Client: The target is a glyoxalase/bleomycin resistance/dioxygenase family protein from Alphaproteobacteria, possibly one domain of it. The binder is an 82-residue minibinder.
Target sequence: MKRVHIHAGVADLDKAIAYYSALFGSEPVKVRSDYAKWAPEDLAINFAVSLSSSHSGISHLGIEYDTTDDVDAADQRVASLGKVSHREEAVSCCYAKSDKAWVEDPGGTAWELFHTHGESDALVSSARVETRPAESSPSGACCG
Starting binder sequence: QRLFRFRGNGRPLSAEQFEEALRYMSPEERRIAEFVKRRMARMHHSPDEPGPQAAIVTAPSGRRFYFLFDSRGRLLELEALN

Co-folded model of the target and the binder:
Amino acid sequence: MKRVHIHAGVADLDKAIAYYSALFGSEPVKVRSDYAKWAPEDLAINFAVSLSSSHSGISHLGIEYDTTDDVDAADQRVASLGKVSHREEAVSCCYAKSDKAWVEDPGGTAWELFHTHGESDALVSSARVETRPAESSPSGACCG
Amino acid sequence: QRLFRFRGNGRPLSAEQFEEALRYMSPEERRIAEFVKRRMARMHHSPDEPGPQAAIVTAPSGRRFYFLFDSRGRLLELEALN
């Protein structure tokens, strides 16, 4: 299912979970110590919150597509407008990337155009690719 | 002359270092680099990622850049890969 993605920073995760669960009429599909995500079956949204001490409010928007080909098609449509877009991948040692494009809208808001690969492996997550600690080197000592 | 590498050696790149890196880029690549830097500064680090975050950014030209950010989204390193 294609979903609109909204990512927001919140000051209190427990209060946010209570609020958004009531708002969407569903429980989060993912909860971590500083993160929660909703993906209701009856509303095509991927709504995520992250605990933040410095910023509350929307951090970025996006569209989650069913396939990488859909991401490529969307990227090409925005590119035809002459606006800045680029492809991006997170670097990690044990890595399955979401193929994603980033675009900036006329108001300066960042949009992530992405496809989430399945979560069959804890080391393999498109949105939360685990990276090696960088104290050693970011140069690709990890998956380089 | 298209290849470059700028490192802050444990500190974020200075404004001067970032501006110098931009001189190695096309106008489109500069806009992308500025957008990436701005986006990361406004986004919070992933809670599941305990250290600096690295990304490979591919411009429409096919040119690829390595960005390293600290846990607060400040740019530590910028390198052209091709």
How does the starting design sit?

Consultant: It lays helix 2 and strand 2 against the target. On the helix, Phe35 packs on the target's His86, Trp102, Val103, Glu104 and Ala110, with Ile32 and Val36 beside it on His86. Binder Arg38 forms a salt bridge with target Glu104, and Arg39 forms one with Glu88. On the strand, Ala54, Ile56 and Thr58 pair backbone to backbone with the target's Val91, Glu89 and Arg87. In the loop between them, His44 hydrogen-bonds to Ser52. Structures and binding verdicts alike are computed, the verdicts being derived from the predicted complexes; nothing here is measured.

Client: The first trial combines R38M and I56F with Y66F and E77Y, on strands 3 and 4. What happens?

Consultant: The modelled interface deteriorates, so the parent sequence stays as it is. Arg38 has its salt bridge with target Glu104, and Ile56 packs on Glu89 and Val91 while pairing with Glu89. Tyr66 and Glu77 have no steady target contact. The variant's placement is too uncertain to read new contacts. Methionine cannot replace arginine's charge, which may contribute, but four edits arrive together and none can be singled out.

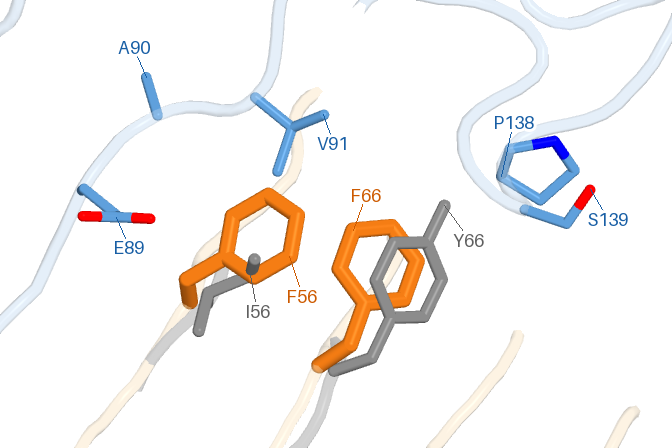
I56F and Y66F, old side chains gray and new ones orange, laid onto the earlier pose near the target's Glu89, Ala90, Val91, Pro138 and Ser139 in blue. The close-ups each come from a single predicted structure, whose polar contacts are dashed; a bond that most other predictions lack is treated as absent in the text.

Client: Next is A55R, alone, on strand 2. Does a long, charged side chain help there?

Consultant: The modelled interface stays about level, and the edit is not carried forward. Ala55 only packs on target Glu88; Arg55 keeps that contact, adds a salt bridge with Glu88 and reaches Ala90. The pose also shifts: His44 no longer packs on Ser52, and binder Arg5 comes near the target's Arg132, a like charge. Perhaps the gains and losses offset each other.

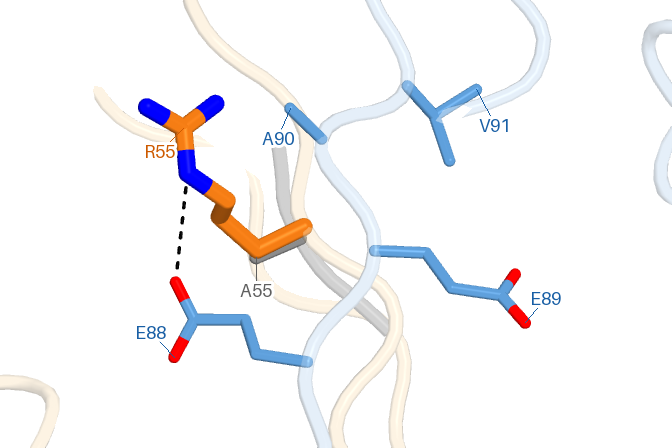
A55R beside the target's Glu88, Glu89, Ala90 and Val91.

Client: The next trial pairs F35E, on helix 2, with P47F, in the loop. How does it fare?

Consultant: The modelled interface deteriorates severely, and neither edit is kept. Phe35 covers the target's His86, Trp102, Val103, Glu104 and Ala110, whereas Pro47 makes only slight contact with Asp34. No reliable pose emerges for the variant. Glutamate puts a negative charge where a greasy ring was, close to target Glu104, a likely source of trouble, though the pair does not separate the two edits.

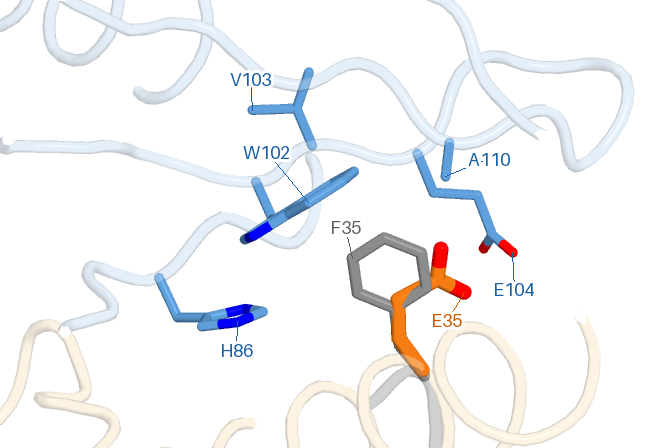
F35E laid onto the earlier pose, with the target's His86, Trp102, Val103, Glu104 and Ala110.

Client: Then R31A and K37H, both on helix 2?

Consultant: The modelled interface is essentially unchanged, and the parent sequence remains in place. Arg31 packs on target Val84, and Ala31 loses that contact. Position 37 touches nothing steadily before or after. Binder Glu28 now packs on Val84, which may make up for the loss.

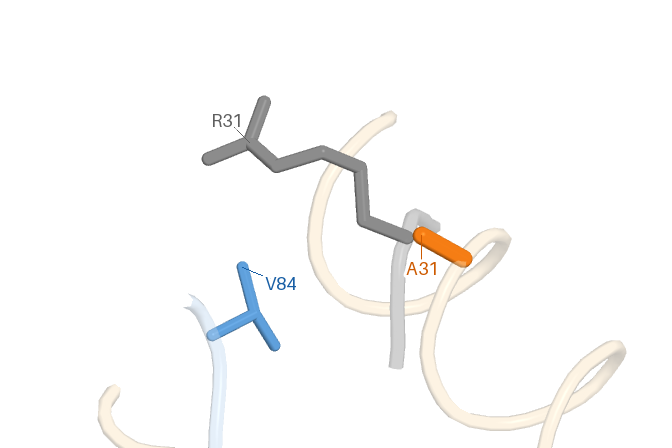
R31A near the target's Val84.

Client: F35A comes alone. What does that single edit do?

Consultant: It makes the modelled interface deteriorate drastically, and Phe35 stays. This trial isolates the position. The ring's contacts with His86, Trp102, Val103, Glu104 and Ala110 cannot be traced in the variant, because its pose is unreliable. The probable reason is size: alanine is nonpolar too, but too small to fill the same space.

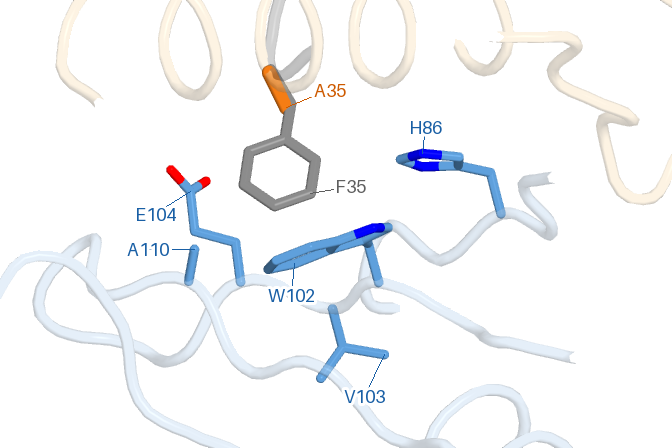
F35A laid onto the earlier pose, with the target's His86, Trp102, Val103, Glu104 and Ala110.

Client: The next set is F35S, R39K, A54R and Y66M. Where does it lead?

Consultant: To a far poorer modelled interface, so nothing is carried forward. Before the edits, Phe35 fills its nonpolar site, Arg39 bridges to Glu88 and packs on Trp102 and Ala110, and Ala54 pairs with Val91. Tyr66 has no steady contact. The new arrangement cannot be read with confidence. Serine is small and polar, so it probably fails Phe35's site much as alanine does; the shares of the other edits stay unknown.

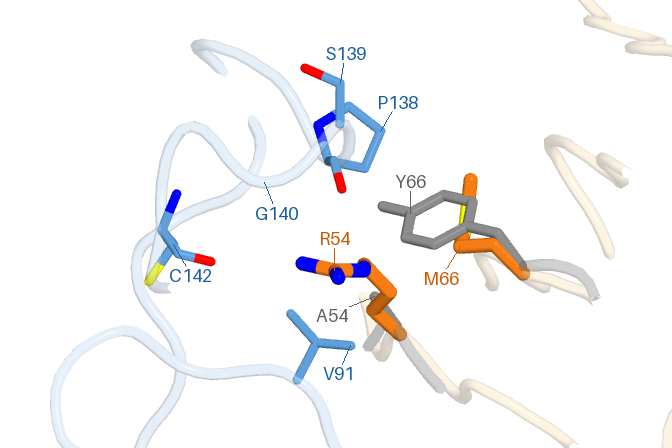
A54R and Y66M laid onto the earlier pose, near the target's Val91, Pro138, Ser139, Gly140 and Cys142.

Client: T58R is a single edit on strand 2. Does the target accept arginine there?

Consultant: The modelled interface improves, and T58R joins the parent sequence. Thr58 offers only its backbone pairing with target Arg87. Arg58 keeps that pairing, packs on Arg87 and adds a salt bridge with Asp99. Its charge also lies near that of Arg87, an unfavorable feature, but the attraction to Asp99 plausibly outweighs it.

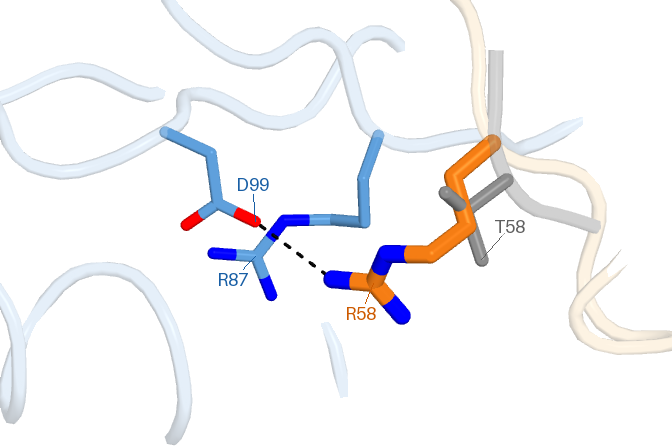
T58R with the target's Arg87 and Asp99.

Client: With T58R in place, the next trial brings M43P, P52N and Q53N in loops, plus A55R on strand 2. What is the result?

Consultant: The modelled interface improves greatly, and all four edits enter the parent sequence. Met43 only grazes Ser59 and His60; Pro43 packs on His55, and its backbone hydrogen-bonds to Ser59. Arg55 gains a salt bridge with target Glu88. Asn52 and Asn53 make no steady contact. Opposite charges at position 55 probably help, yet A55R alone was neutral in the starting design, so the gain belongs to the group.

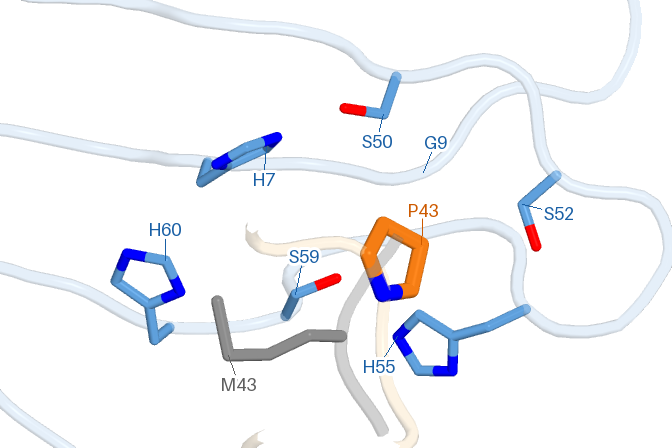
M43P among the target's His7, Gly9, Ser50, Ser52, His55, Ser59 and His60.

Client: P43E now changes that loop position again, by itself. Better or worse?

Consultant: The modelled interface deteriorates, so Pro43 stays. Glu43 hydrogen-bonds to target His60 but gives up the packing on His55 and the backbone bond to Ser59. The pose shifts, and Arg39 loses its hydrogen bond to His86. New contacts appear, including one from Arg42 to the backbone of Ile58, without rescuing the result. Proline's compact, uncharged side chain may simply suit this spot better.

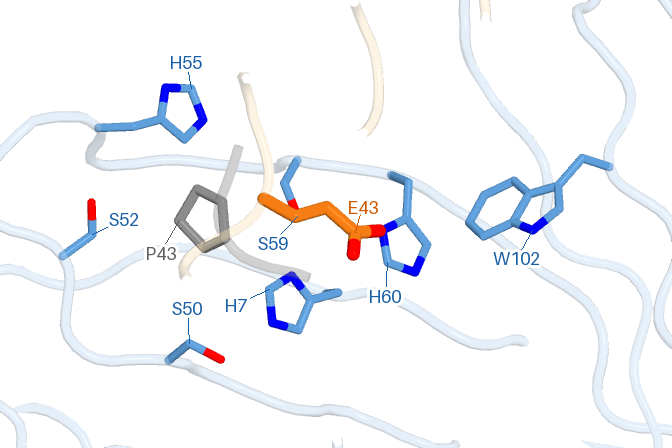
P43E near the target's His7, Ser50, Ser52, His55, Ser59, His60 and Trp102.

Client: F35Y keeps an aromatic ring. It comes with R38I, Y66N and E77D. Is that tolerated?

Consultant: No, the modelled interface deteriorates heavily, and the parent sequence is unchanged. Phe35 now also packs on target Val84, alongside its earlier partners, and Arg38 bridges to Glu104. Tyr66 and Glu77 remain free of steady contact. The variant has no dependable pose. Tyrosine adds a polar hydroxyl and isoleucine removes a charge; either could hurt, but the set cannot tell them apart.

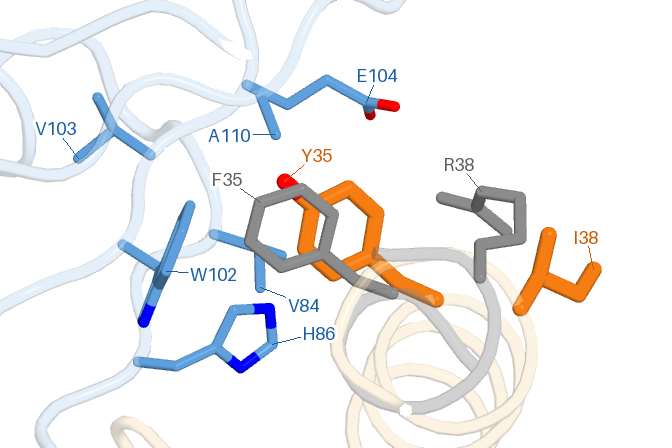
F35Y and R38I beside the target's Val84, His86, Trp102, Val103, Glu104 and Ala110.

Client: R31A returns, this time without K37H. What does it do in the current parent sequence?

Consultant: Here the modelled interface deteriorates, and Arg31 is retained. Arg31 lightly touches target Lys83 and Val84; Ala31 touches nothing steadily. Glu28 again packs on Val84, but Phe35 loses its contact there as the pose shifts. Arg39 and Arg42 gain contacts, so the tally does not clearly explain the decline.

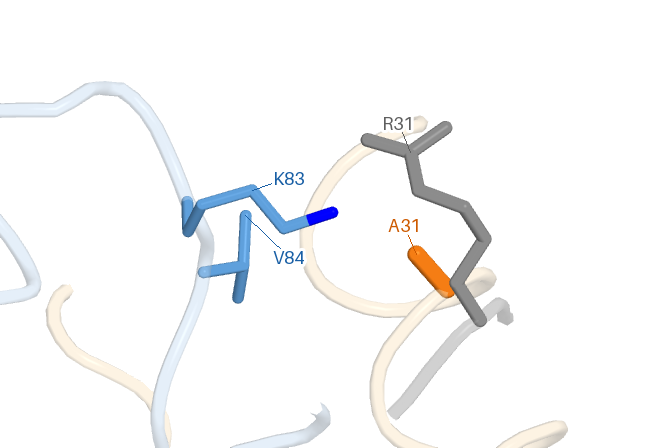
R31A near the target's Lys83 and Val84.

Client: The next trial joins P43E to E49A, both in the loop. How do they do together?

Consultant: The modelled interface deteriorates, and neither edit is adopted. Glu43 again trades the contacts with His55 and Ser59 for a hydrogen bond to His60, and Arg39 again loses its bond to His86. Position 49 has no steady contact either way. His44 does gain a hydrogen bond to the backbone of target Gly9. The loss of Pro43's contacts is a plausible cause, as P43E alone also does worse.

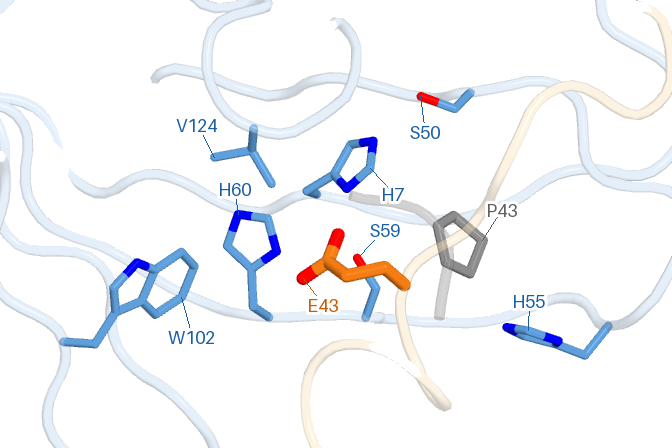
P43E near the target's His7, Ser50, His55, Ser59, His60, Trp102 and Val124.

Client: And E49A on its own?

Consultant: The modelled interface deteriorates markedly, so Glu49 stays. That is hard to explain from contacts: Glu49 has no steady partner, and Ala49 merely brushes target Ser92. The pose shifts and Phe35 loses its packing on Val84, but why this edit should cause that is unclear.

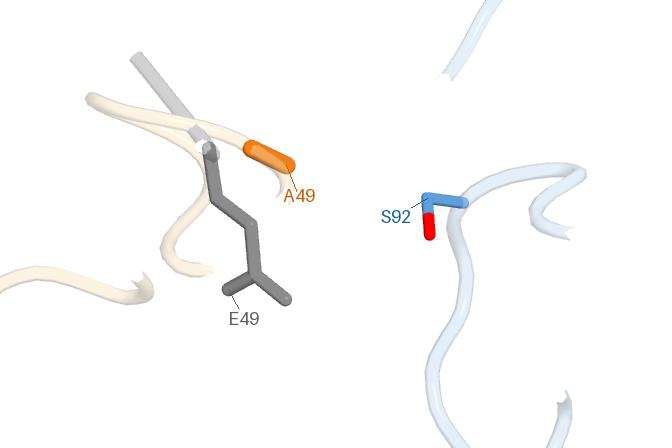
E49A near the target's Ser92.

Client: R39Y, on helix 2, comes with Y66E, on strand 3. What do the predictions say?

Consultant: The modelled interface deteriorates profoundly, and both edits are dropped. Arg39 hydrogen-bonds to target His86, bridges to Glu88 and packs on Trp102; Tyr66 has no steady contact. No trustworthy pose shows what replaces them. Tyrosine lacks the positive charge that pairs with Glu88, a likely handicap, though Y66E may contribute.

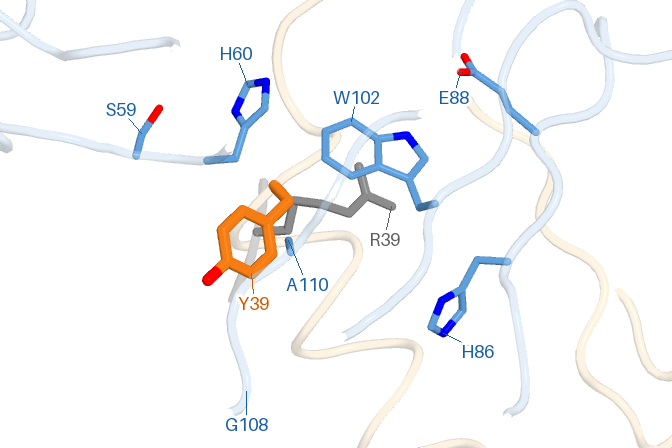
R39Y with the target's Ser59, His60, His86, Glu88, Trp102, Gly108 and Ala110.

Client: P47A and R55H form the next pair. Do smaller side chains serve?

Consultant: The modelled interface deteriorates, leaving the parent sequence intact. Pro47 packs on target Tyr35, while Ala47 only skims Lys30. His55 still packs on Glu88 and hydrogen-bonds to it, but the salt bridge is gone. Binder Arg64 gains a bridge to Glu89, which does not compensate. Weaker charge pairing at position 55 may matter; the trial cannot divide the blame.

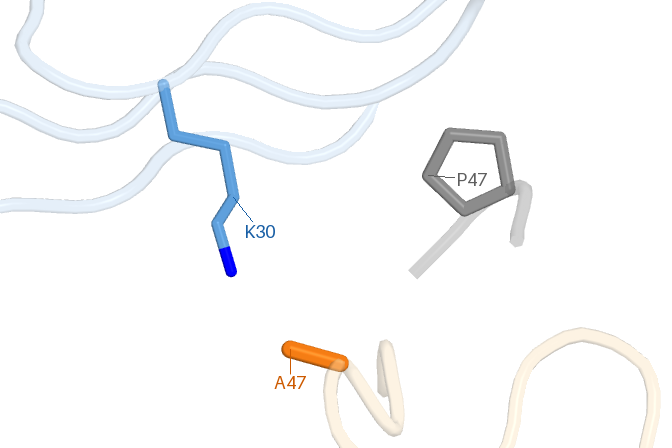
P47A, with the old binder laid onto the new pose, near the target's Lys30.

Client: Now R39I on helix 2, with E77W on strand 4?

Consultant: The modelled interface deteriorates by a wide margin, and Arg39 remains. Ile39 still packs on Trp102 but has neither the hydrogen bond to His86 nor the salt bridge with Glu88. Trp77 packs on target Arg132, a new contact, while Phe35 loses Val84. An uncharged side chain cannot answer Glu88, which probably counts, with E77W's effect unresolved.

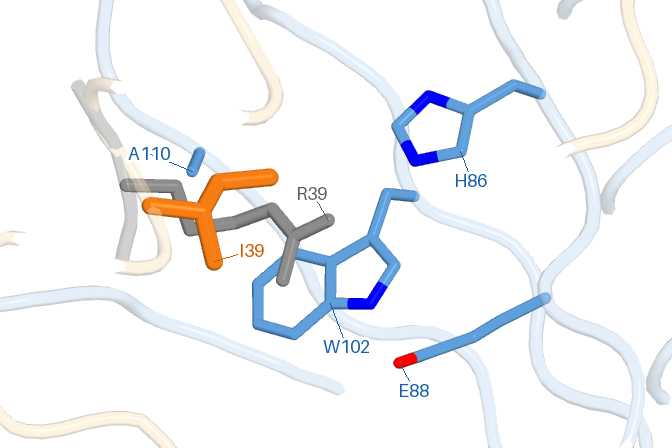
R39I with the target's His86, Glu88, Trp102 and Ala110.

Client: L3P and H45A are both in loops. What do they change?

Consultant: The modelled interface improves, and both edits are carried forward. Position 3 has no steady target contact before or after. His45 and Ala45 alike make only light contact, Ala45 with His7, Tyr35 and Ser50. The visible gains lie elsewhere: Pro47 packs on Lys30, and Arg64 bridges to target Glu89. Alanine's smaller size may let the loop settle closer, but the two edits are not separated.

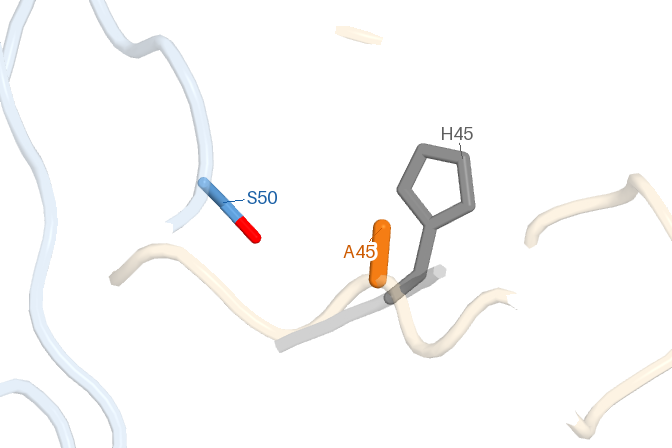
H45A near the target's Ser50.

Client: P47F and E49M come next, against that updated parent sequence. Does a larger loop side chain help?

Consultant: The modelled interface deteriorates enormously, and neither edit is kept. Pro47 packs on target Lys30, Arg32 and Tyr35, with a backbone hydrogen bond to Arg32; Phe47 has no steady contact at all. Met49 packs on Ser125, but Arg42 loses His55 and Ser59. Phenylalanine may be too bulky for Pro47's place, though E49M is a second possible culprit.

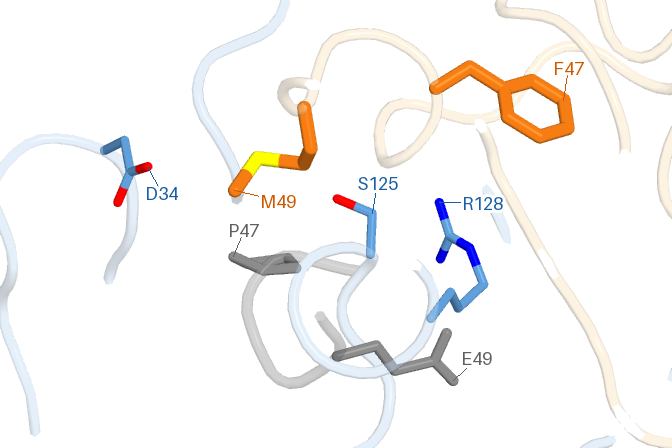
P47F and E49M, with the old binder laid onto the new pose, near the target's Asp34, Ser125 and Arg128.

Client: Which design stands as the overall best?

Consultant: The parent sequence carrying T58R, M43P, P52N, Q53N, A55R, L3P and H45A. Its modelled interface is far better than the starting design's, and its pose is predicted with confidence.
Best binder sequence: QRPFRFRGNGRPLSAEQFEEALRYMSPEERRIAEFVKRRMARPHASPDEPGNNARIVRAPSGRRFYFLFDSRGRLLELEALN

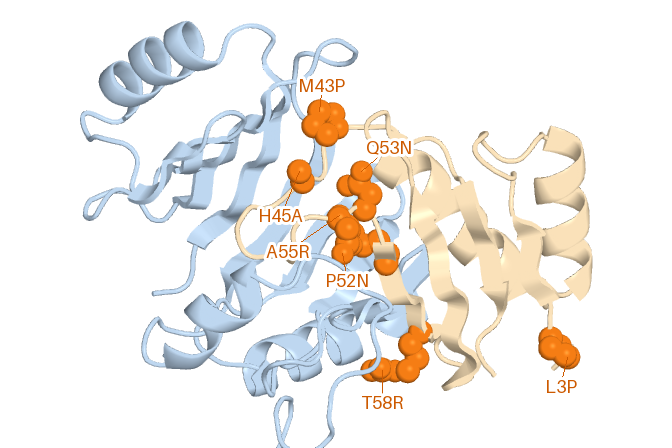
The whole complex, target pale blue and binder pale orange, with the side chains that differ from the start as orange spheres.

Client: So what does this target want from a binder?

Consultant: The predictions favor a large, nonpolar aromatic side chain at position 35, against the target's Val84, His86, Trp102, Val103 and Ala110. Alanine alone fails badly there, and glutamate, serine and tyrosine all appear in sets that fail badly.

Around that core, they favor positive charge facing the target's acidic residues. Arg58, near Asp99, has the clearest support, as a single edit that helps. Arg55, facing Glu88, is neutral alone in the starting design but part of a much better group later. Arg39, also at Glu88, and Arg38, at Glu104, look worth keeping, though their replacements are only tried in combination. Arg31 is less certain: its loss is neutral alongside K37H, then harmful alone in a later parent sequence.

In the loop, compact proline suits position 43, where glutamate does worse, and seems to suit position 47, where alanine and phenylalanine appear only in losing pairs. Glu49 should stay, even though its contacts do not say why. What to avoid is shrinking or adding polarity at position 35, giving up positive charge opposite the acidic residues, and assuming that a residue without contacts is free to change.